Scientist: What surface of the target does this nanobody cover?

Colleague: A mostly helical patch, with short adjoining loops, on a Nitrosopumilus output domain-containing protein from Nitrososphaerota. It mixes hydrophobic side chains with charged ones. The structures and binding effects we discuss are all computed, and however reasonable they look, none has been measured.

Scientist: The target sequence is: MASFSVHPEDNIDKAFLAFCIEIVLLRMGMPQYEKVVSKLEKDYKTHIPECDKNPEALKRVLQEIFGDAYGDILNEIKEEIGDVGSKKYYTDFIFAMTK

The starting nanobody is: QVQLQESGGGLVQAGGSLRLSCAASGGTFGLKNMAWFRQAPGKAREFAAGINLRSGSTDYEDSVKGRFTISRDNAKNTMYLQMNSLKPEDTAVYYCAASAIQLSNFRTSSPAIYYWGKGTQVTVSS

A model of the two together, with the target as the first chain:
């Protein structure tokens, strides 16, 4: 059996990004977390693990629920990502969430 | 879940003073901001004073500036509002609010960003 590494960094980065988003939401409270997840599914047929491919859906849901605090929530997500956030995967995500 | 309990409200004559307290419990790790909002009869809930829990920076509504002082005792997870030179216009239910998000604007109109207390009545008689 050939031993190949089948660990593209995208899978690790995808899981970590989703974790960072979820942690920030859970700190605001389980009801707020559930409201975000429910609205993503209901209105956009998507989930937090998929937000790297559809950041616009997450952005719109957060703006609809939290209004003018959206930018502050995005900053908390940036801080949770931390040092790995200089990597292109993360800067692309943050750029899409900012525009 | 964070729980907030206000105390120190009551009836006071104009010109008097009151000190409100807000005790936070139940997973208070990660709280970044606390604030006092107030709601006068027939009016919307409005910002009165806020504090950044890390830097100690404060903000005040213009109508209370110079009369109200917000402070915090980090060891007790308690925030205070010292209210001096009280006026009948200060009559309201005062609500403690806390957020796990570092807020750039304490006056945000989105109540979903905050945990809320049940409120304490302050009545200022003339």
């Amino acid at each position: 059996m050939a031993s190949f590494s089948v660990h593209p960094e995208d899978n690790i980065d995808k899981a970590f990004l989703a974790f960072c988003i979820e942690i920030v939401l859970l700190r605001m409270g389980m009801p707020q977390y559930e409201k975000v997840v429910s609205k993503l599914e209901k209105d956009y047929k998507t989930h937090i693990p998929e937000c790297d491919k559809n950041p616009e859906a997450l952005k719109r849901v957060l703006q609809e629920i939290f209004g003018d605090a959206y930018g502050d929530i995005l900053n908390e997500i940036k801080e949770e990502i931390g040092d790995v956030g200089s990597k292109k995967y993360y800067t692309d995500f943050i750029f899409a969430m900012t525009k | 879940q964070v729980q907030l309990q206000e105390s120190g409200g009551g009836l006071v004559q104009a010109g008097g003073s009151l000190r409100l307290s807000c005790a936070a419990s139940g997973g208070t790790f990660g709280l970044k901001n606390m604030a006092w909002f107030r709601q006068a009869p027939g009016k919307a809930r409005e910002f009165a004073a806020g504090i950044n829990l890390r830097s100690g920076s404060t903000d005040y509504e213009d109508s209370v500036k110079g009369r109200f002082t917000i402070s915090r005792d980090n060891a007790k997870n308690t925030m205070y509002l010292q209210m001096n030179s009280l006026k009948p216009e200060d009559t309201a239910v005062y609500y403690c609010a806390a957020s796990a998000i570092q807020l750039s604007n304490f006056r945000t109109s989105s109540p979903a960003i905050y945990y809320w207390g049940k409120g304490t009545q302050v009545t200022v008689s003339s």

How do they meet?

Colleague: Numbering runs sequentially along each chain, with no antibody scheme. The binder's CDR3 loop lies across the target's Arg27 to Gln32 and Ile65 to Glu76. From CDR1, the binder's Lys32 forms a salt bridge with target Glu76, while sitting near the like charge of target Arg27. Each mutant is compared with the working design, the best one up to that point.

Scientist: What does S110Y in CDR3 do?

Colleague: It ranks about level. The binder's Ser110 hydrogen-bonds to the backbone of target Ile65 and Phe66 and rests against Phe66. Tyrosine gives up those bonds and lies against Phe66 and Gly67. The extra surface contact may offset the lost bonds. The working design keeps serine.

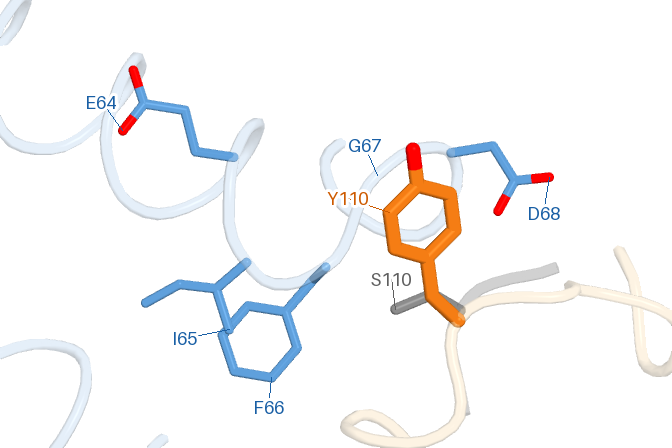
S110Y beside target Ile65, Phe66 and Gly67, with the old side chain gray, the new one orange and target residues blue. Throughout, dashed lines are the polar contacts of just the one model drawn; the text counts only contacts that most of the models share.

Scientist: And L103Y, in the same loop?

Colleague: That mutant ranks far lower. Both leucine and tyrosine touch target Asp72, but elsewhere the binder's Ser110 loses its packing against Phe66, and its Ile113 no longer meets target Ile73. The bulkier ring may shift the loop. Leucine stays.

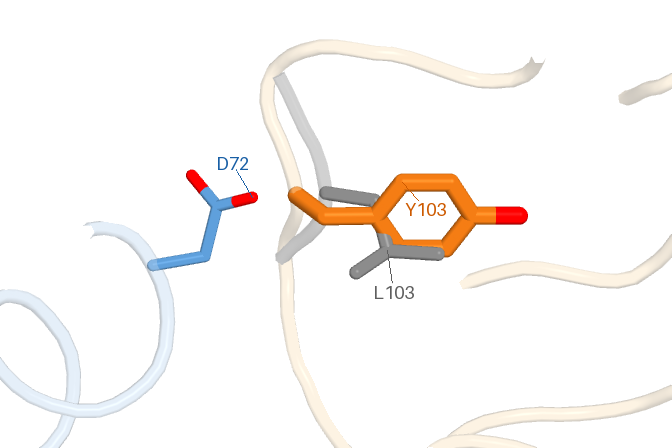
L103Y next to target Asp72.

Scientist: How about its neighbor, with S104G?

Colleague: It ranks lower. The binder's Ser104 hydrogen-bonds to target Asp72 through both backbone and side chain. Glycine keeps only the backbone bond, and Ser110 again loses its packing with Phe66. A hydroxyl is a good donor to a carboxylate, which probably explains the cost of removing it.

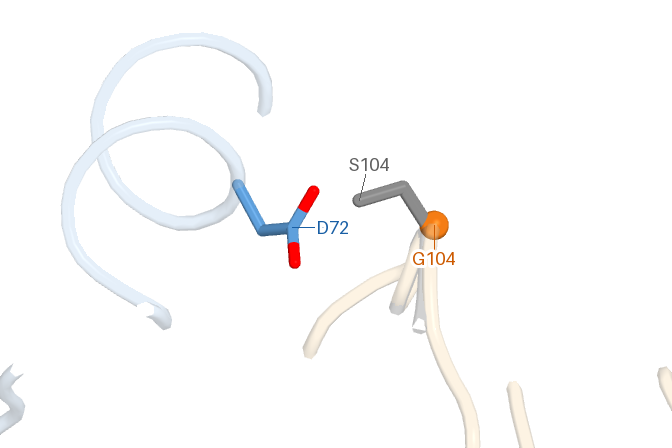
S104G with target Asp72.

Scientist: What happens with A100L+I101V+S109T, all in CDR3?

Colleague: Together they rank much lower. Leu100 touches target Arg27, as alanine does. The binder's Ile101 sits among target Met28, Asp72, Ile73 and Glu76, and the shorter valine no longer reaches Ile73. Thr109 loses serine's faint contact with target Asp68. Poorer hydrophobic filling could contribute, but no single change can be blamed, and none is kept.

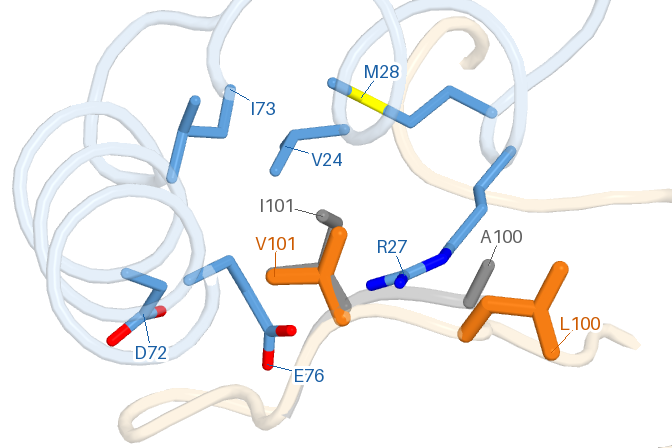
I101V and A100L amid target Arg27, Met28, Asp72, Ile73 and Glu76.

Scientist: What about I113V, later in CDR3?

Colleague: This one ranks higher. The binder's Ile113 lies against target Ala69 and Ile73, whereas valine contacts Met28 and Phe66. It is still hydrophobic and branched, and being a methyl group smaller may let it settle better against those nonpolar side chains. Val113 enters the working design.

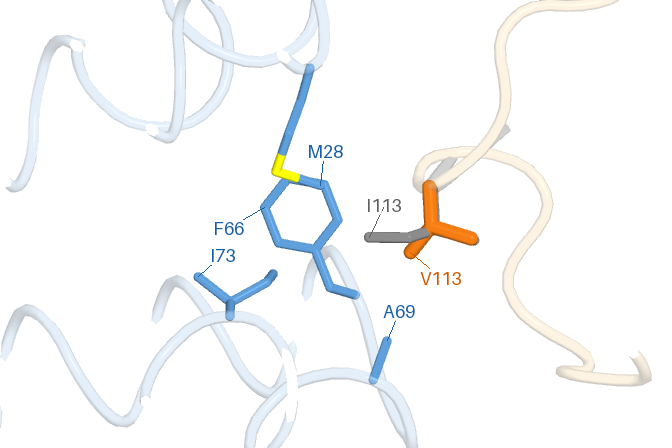
I113V among target Met28, Phe66, Ala69 and Ile73.

Scientist: With that in place, how does I101K fare?

Colleague: It ranks far lower. In the working design, Ile101 nestles against target Met28 and Glu76. With lysine, the binder cannot be placed reliably, so there are no new contacts to interpret. Lysine might seem a partner for Glu76, but this partly hydrophobic site probably accommodates a charge poorly.

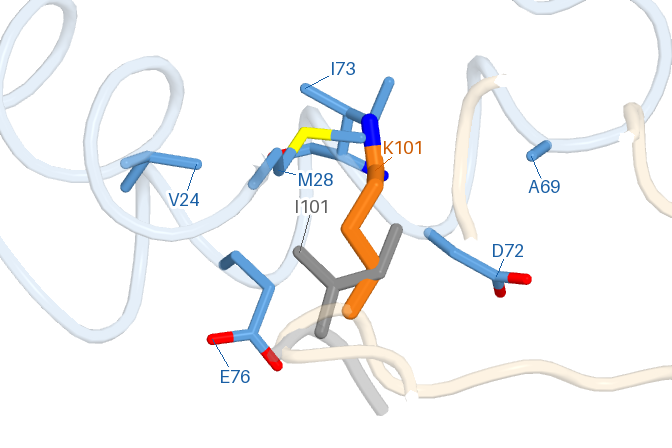
I101K laid onto the earlier design's pose, near target Met28, Asp72, Ile73 and Glu76.

Scientist: And Y114L, toward the end of CDR3?

Colleague: The mutant ranks lower. Tyr114 only grazes target Gln32, and leucine has no consistent partner. The binder's Leu103 and Val113 gain contacts with target Asp72 and Ala69, but Ser110 loses its bond to the Ile65 backbone, and binder Lys32 comes close to the positive Arg27 again. Tyrosine may help indirectly by supporting the loop, and it stays.

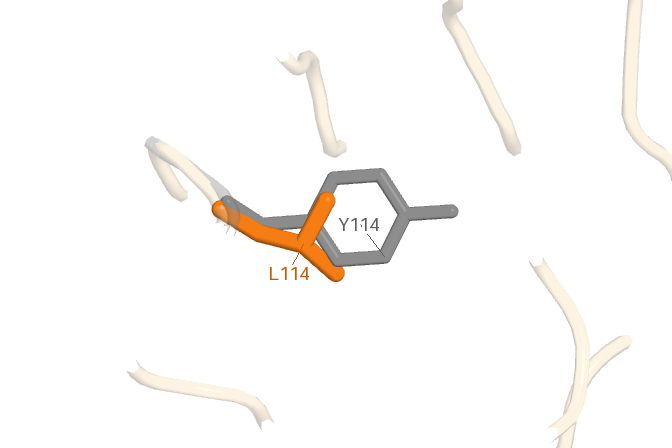
Y114L, with no target residue close enough to be drawn.

Scientist: Where does A112M land?

Colleague: Its rank is essentially unchanged. The binder's Ala112 bonds through its backbone to target Gln32 and touches Phe66. Methionine keeps both and adds packing with Gln32, Lys35 and Ile65. Binder Asn105 and Tyr115 gain hydrogen bonds to Asp68 and the Met28 backbone, yet Ser110 loses its hold on Ile65 and Phe66. Gains and losses seem to cancel, so alanine remains.

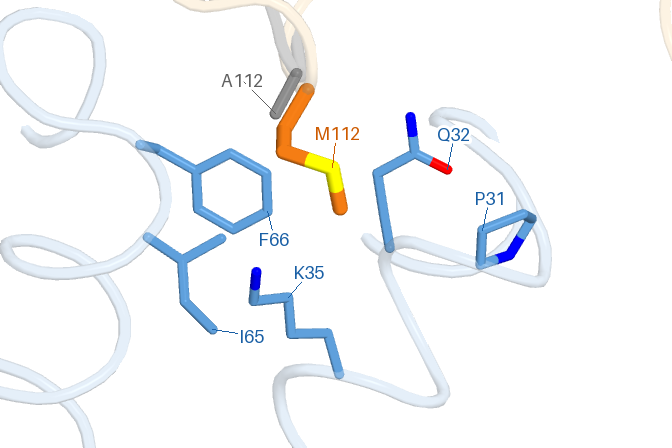
A112M near target Gln32, Lys35, Ile65 and Phe66.

Scientist: How does I101R+V113Y+Y115R come out?

Colleague: It ranks much lower, with no dependable binding arrangement predicted. All of the replaced CDR3 residues touch target Met28 in the working design, and Tyr115 also bonds to the backbone of Arg27 and Gly29. Adding charge and bulk around that methionine plausibly spoils the fit, though this mutant cannot separate the effects.

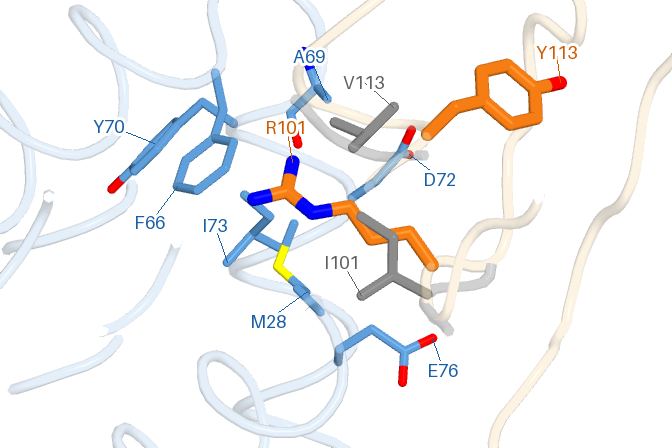
I101R and V113Y laid onto the earlier design's pose, around target Met28, Phe66, Ile73 and Glu76.

Scientist: And S110A+V113P+Y114I?

Colleague: That combination also ranks far lower. Ala110 loses serine's contacts with target Ile65 and Phe66, Pro113 keeps Met28 but drops Phe66, and Ile114 no longer brushes Gln32. The binder's Thr108 and Ala112 lose their bonds to Asp68 and Gln32, Tyr115 leaves Met28, and binder Lys32 nears Arg27. Such widespread loss suggests a reshaped loop. Proline restricts the backbone, but it is not tested alone.

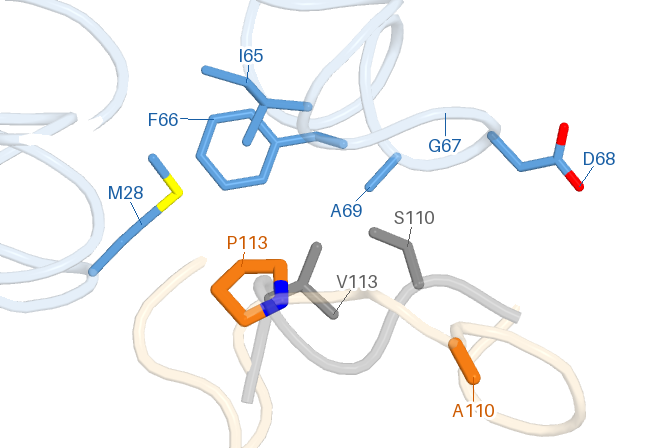
V113P and S110A near target Met28, Ile65, Phe66 and Gly67.

Scientist: What does S109A do by itself?

Colleague: It ranks lower. The binder's Ser109 only skims target Asp68, and alanine makes no lasting contact. Its neighbors lose more: Thr108 stops bonding to Asp68, and Ser110 to the Ile65 and Phe66 backbone. Serine may help hold this turn in shape, so it stays.

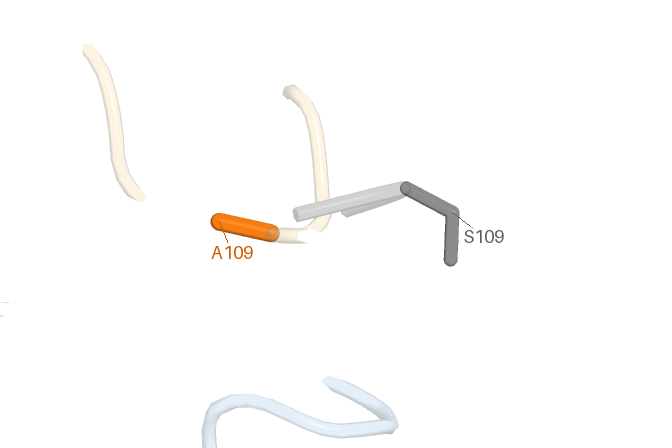
S109A with the old binder laid onto the new pose and no target residue close enough to be drawn.

Scientist: What about a negative charge, I101D?

Colleague: Aspartate ranks far lower, and the complex becomes too uncertain to read. It replaces the hydrophobic side chain against target Met28 and would put a carboxylate near Asp72 and Glu76. Since lysine also ranks far lower, the likely need here is nonpolar packing, which neither charge supplies.

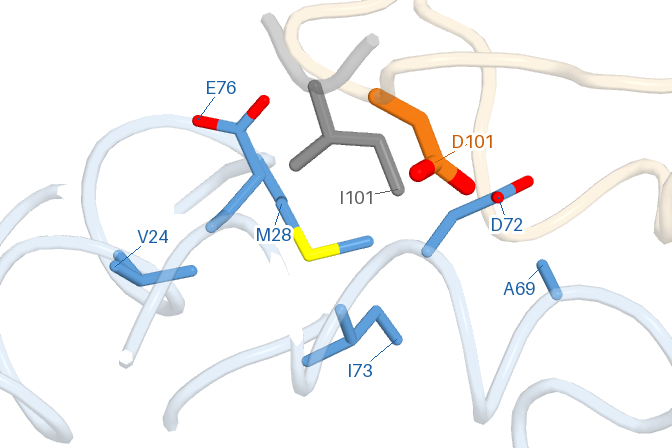
I101D laid onto the earlier design's pose, near target Met28, Asp72, Ile73 and Glu76.

Scientist: And Y115R alone?

Colleague: It comes in lower. The binder's Tyr115 lies against target Met28 and Gly29 and hydrogen-bonds to the Arg27 and Gly29 backbone. Arginine makes only glancing contact with Met28, Gly29 and Gln32. A rigid ring bearing a hydroxyl seems to suit this loop better than a flexible charged chain.

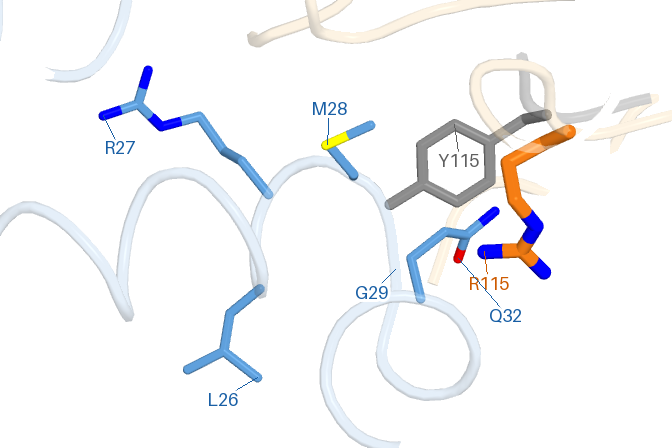
Y115R beside target Arg27, Met28, Gly29 and Gln32.

Scientist: How does S104V do?

Colleague: It ranks much lower, and the predictions yield no trustworthy placement. Valine removes the hydroxyl that bonds to target Asp72 and puts a branched, nonpolar group in its place. Glycine also lacks the hydroxyl but retains the backbone bond, so valine's bulk may be an added problem.

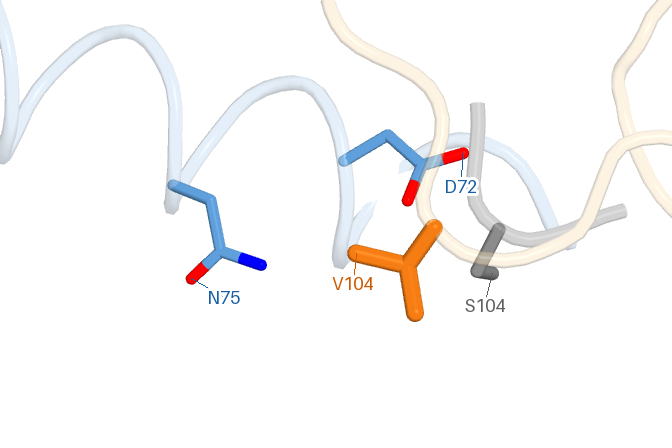
S104V near target Asp72 and Asn75.

Scientist: What comes of A100S?

Colleague: It ranks higher. The binder's Ala100 simply touches target Arg27. Serine keeps that contact and adds hydrogen bonds to the Arg27 and Met28 backbone. Binder Tyr115 also gains a bond to the Met28 backbone, while Ser110 loses its bond to Ile65. A small hydroxyl probably satisfies exposed backbone groups without crowding them. The working design now carries Ser100 and Val113.

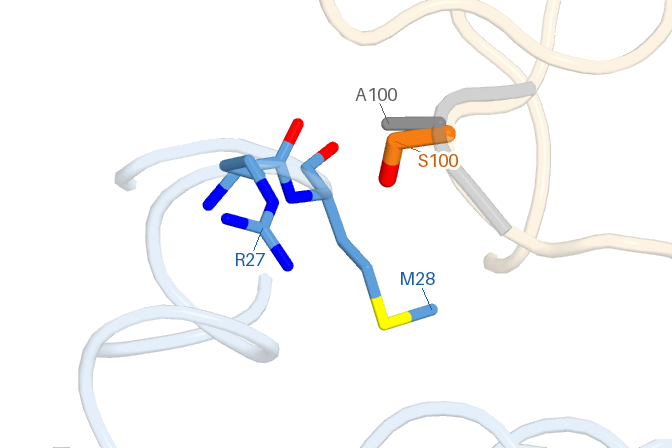
A100S with target Arg27 and Met28.

Scientist: And N52S+F106L+S110F?

Colleague: The set ranks higher. Position 52 in CDR2 and position 106 in CDR3 have no regular target partner before or after. Ser110 by now only rests against target Phe66, and phenylalanine covers both Phe66 and Gly67. Binder Asn105 gains a hydrogen bond to Asp68, and Tyr114 a backbone bond to Gln32, while Val113's packing and Tyr115's bond with Met28 disappear. The ring may contribute, but tyrosine there makes similar contacts with no gain in the starting design, so credit belongs to the set. All three changes join the working design.

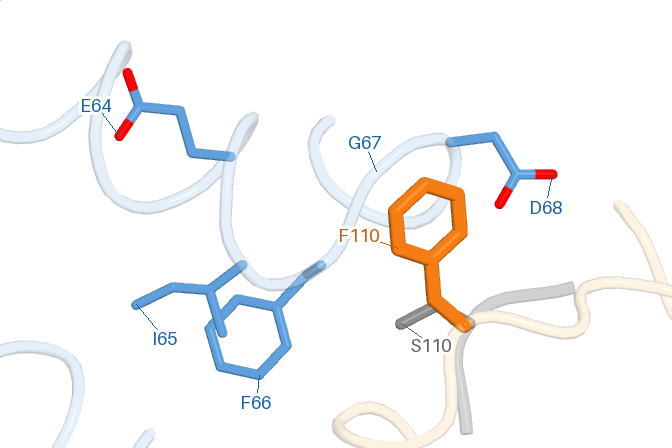
S110F beside target Ile65, Phe66, Gly67 and Asp68.

Scientist: What does S100D do?

Colleague: That mutant ranks lower. Aspartate still touches target Arg27, but forms no salt bridge and loses serine's bonds to the Arg27 and Met28 backbone. Binder Lys32 also loses packing with Glu76, and Tyr114 its bond to Gln32. The site likely favors a hydrogen-bond donor, which a charged carboxylate cannot be. Serine stays.

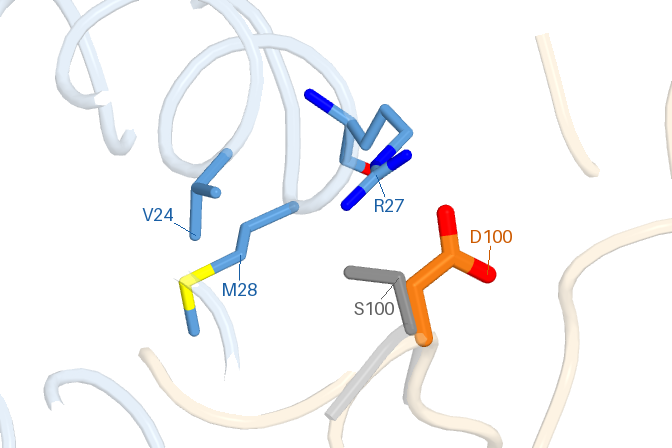
S100D near target Val24, Arg27 and Met28.

Scientist: And I101F+L103G+T108R?

Colleague: It ranks far lower, without a credible model of the complex. The changes disturb Ile101's fit among target Met28, Asp72, Ile73 and Glu76, Leu103's light touch on Ala69 and Asp72, and Thr108's bond to Asp68. Crowding or a looser loop could be responsible, but the causes cannot be told apart. None is kept.

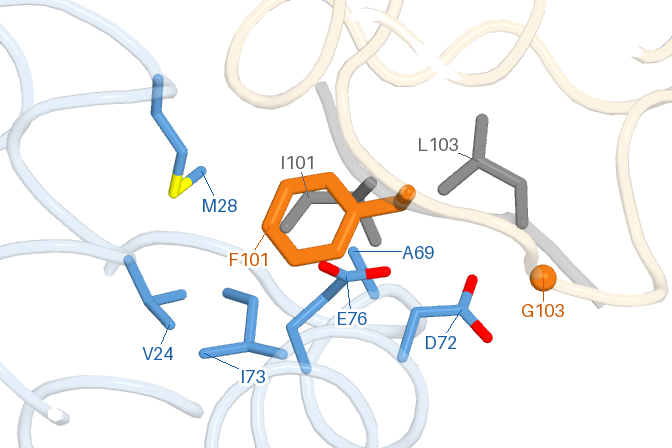
I101F and L103G laid out near target Met28, Ala69, Asp72, Ile73 and Glu76.

Scientist: Which design is best overall?

Colleague: The one carrying N52S+A100S+F106L+S110F+I113V. It ranks far higher than the start, and its interface is predicted with confidence, though whether it really binds is unknown.

Its sequence is: QVQLQESGGGLVQAGGSLRLSCAASGGTFGLKNMAWFRQAPGKAREFAAGISLRSGSTDYEDSVKGRFTISRDNAKNTMYLQMNSLKPEDTAVYYCAASSIQLSNLRTSFPAVYYWGKGTQVTVSS

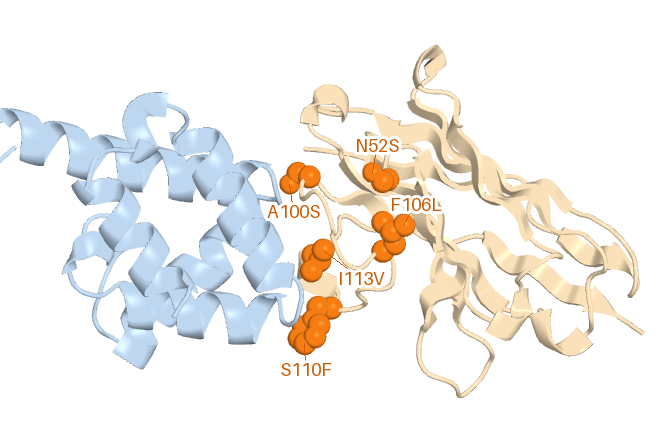
The whole final complex, with the target pale blue, the binder pale orange and side chains that differ from the start as orange spheres.

Scientist: So what does this target want from a binder?

Colleague: The predictions favor a CDR3 that combines well-fitted hydrophobic side chains with small hydrogen-bonding ones. Binder Ile101 fills the site among target Met28, Asp72, Ile73 and Glu76. A compact Val113 meets Phe66, along with Ala112 and Phe110, although the separate benefit of that ring is unproven. Tyr115 supplies both packing and hydrogen bonding along the target's Arg27 to Gly29.

For polar contacts, they favor serine at binder position 100, facing the Arg27 and Met28 backbone, and at 104, facing Asp72. Binder Asn105 and Thr108 bond to Asp68, and Lys32 pairs with Glu76. The binder's backbone contributes too, at Gln102 toward Glu76 and at Ala112 and Tyr114 toward target Gln32.

They argue against either charge at binder position 101, aspartate at 100, arginine at 115, tyrosine at 103, and removing the hydroxyl at 104. They also favor keeping Ser109 and Tyr114, whose side chains do little directly at the target but may hold the loop in position.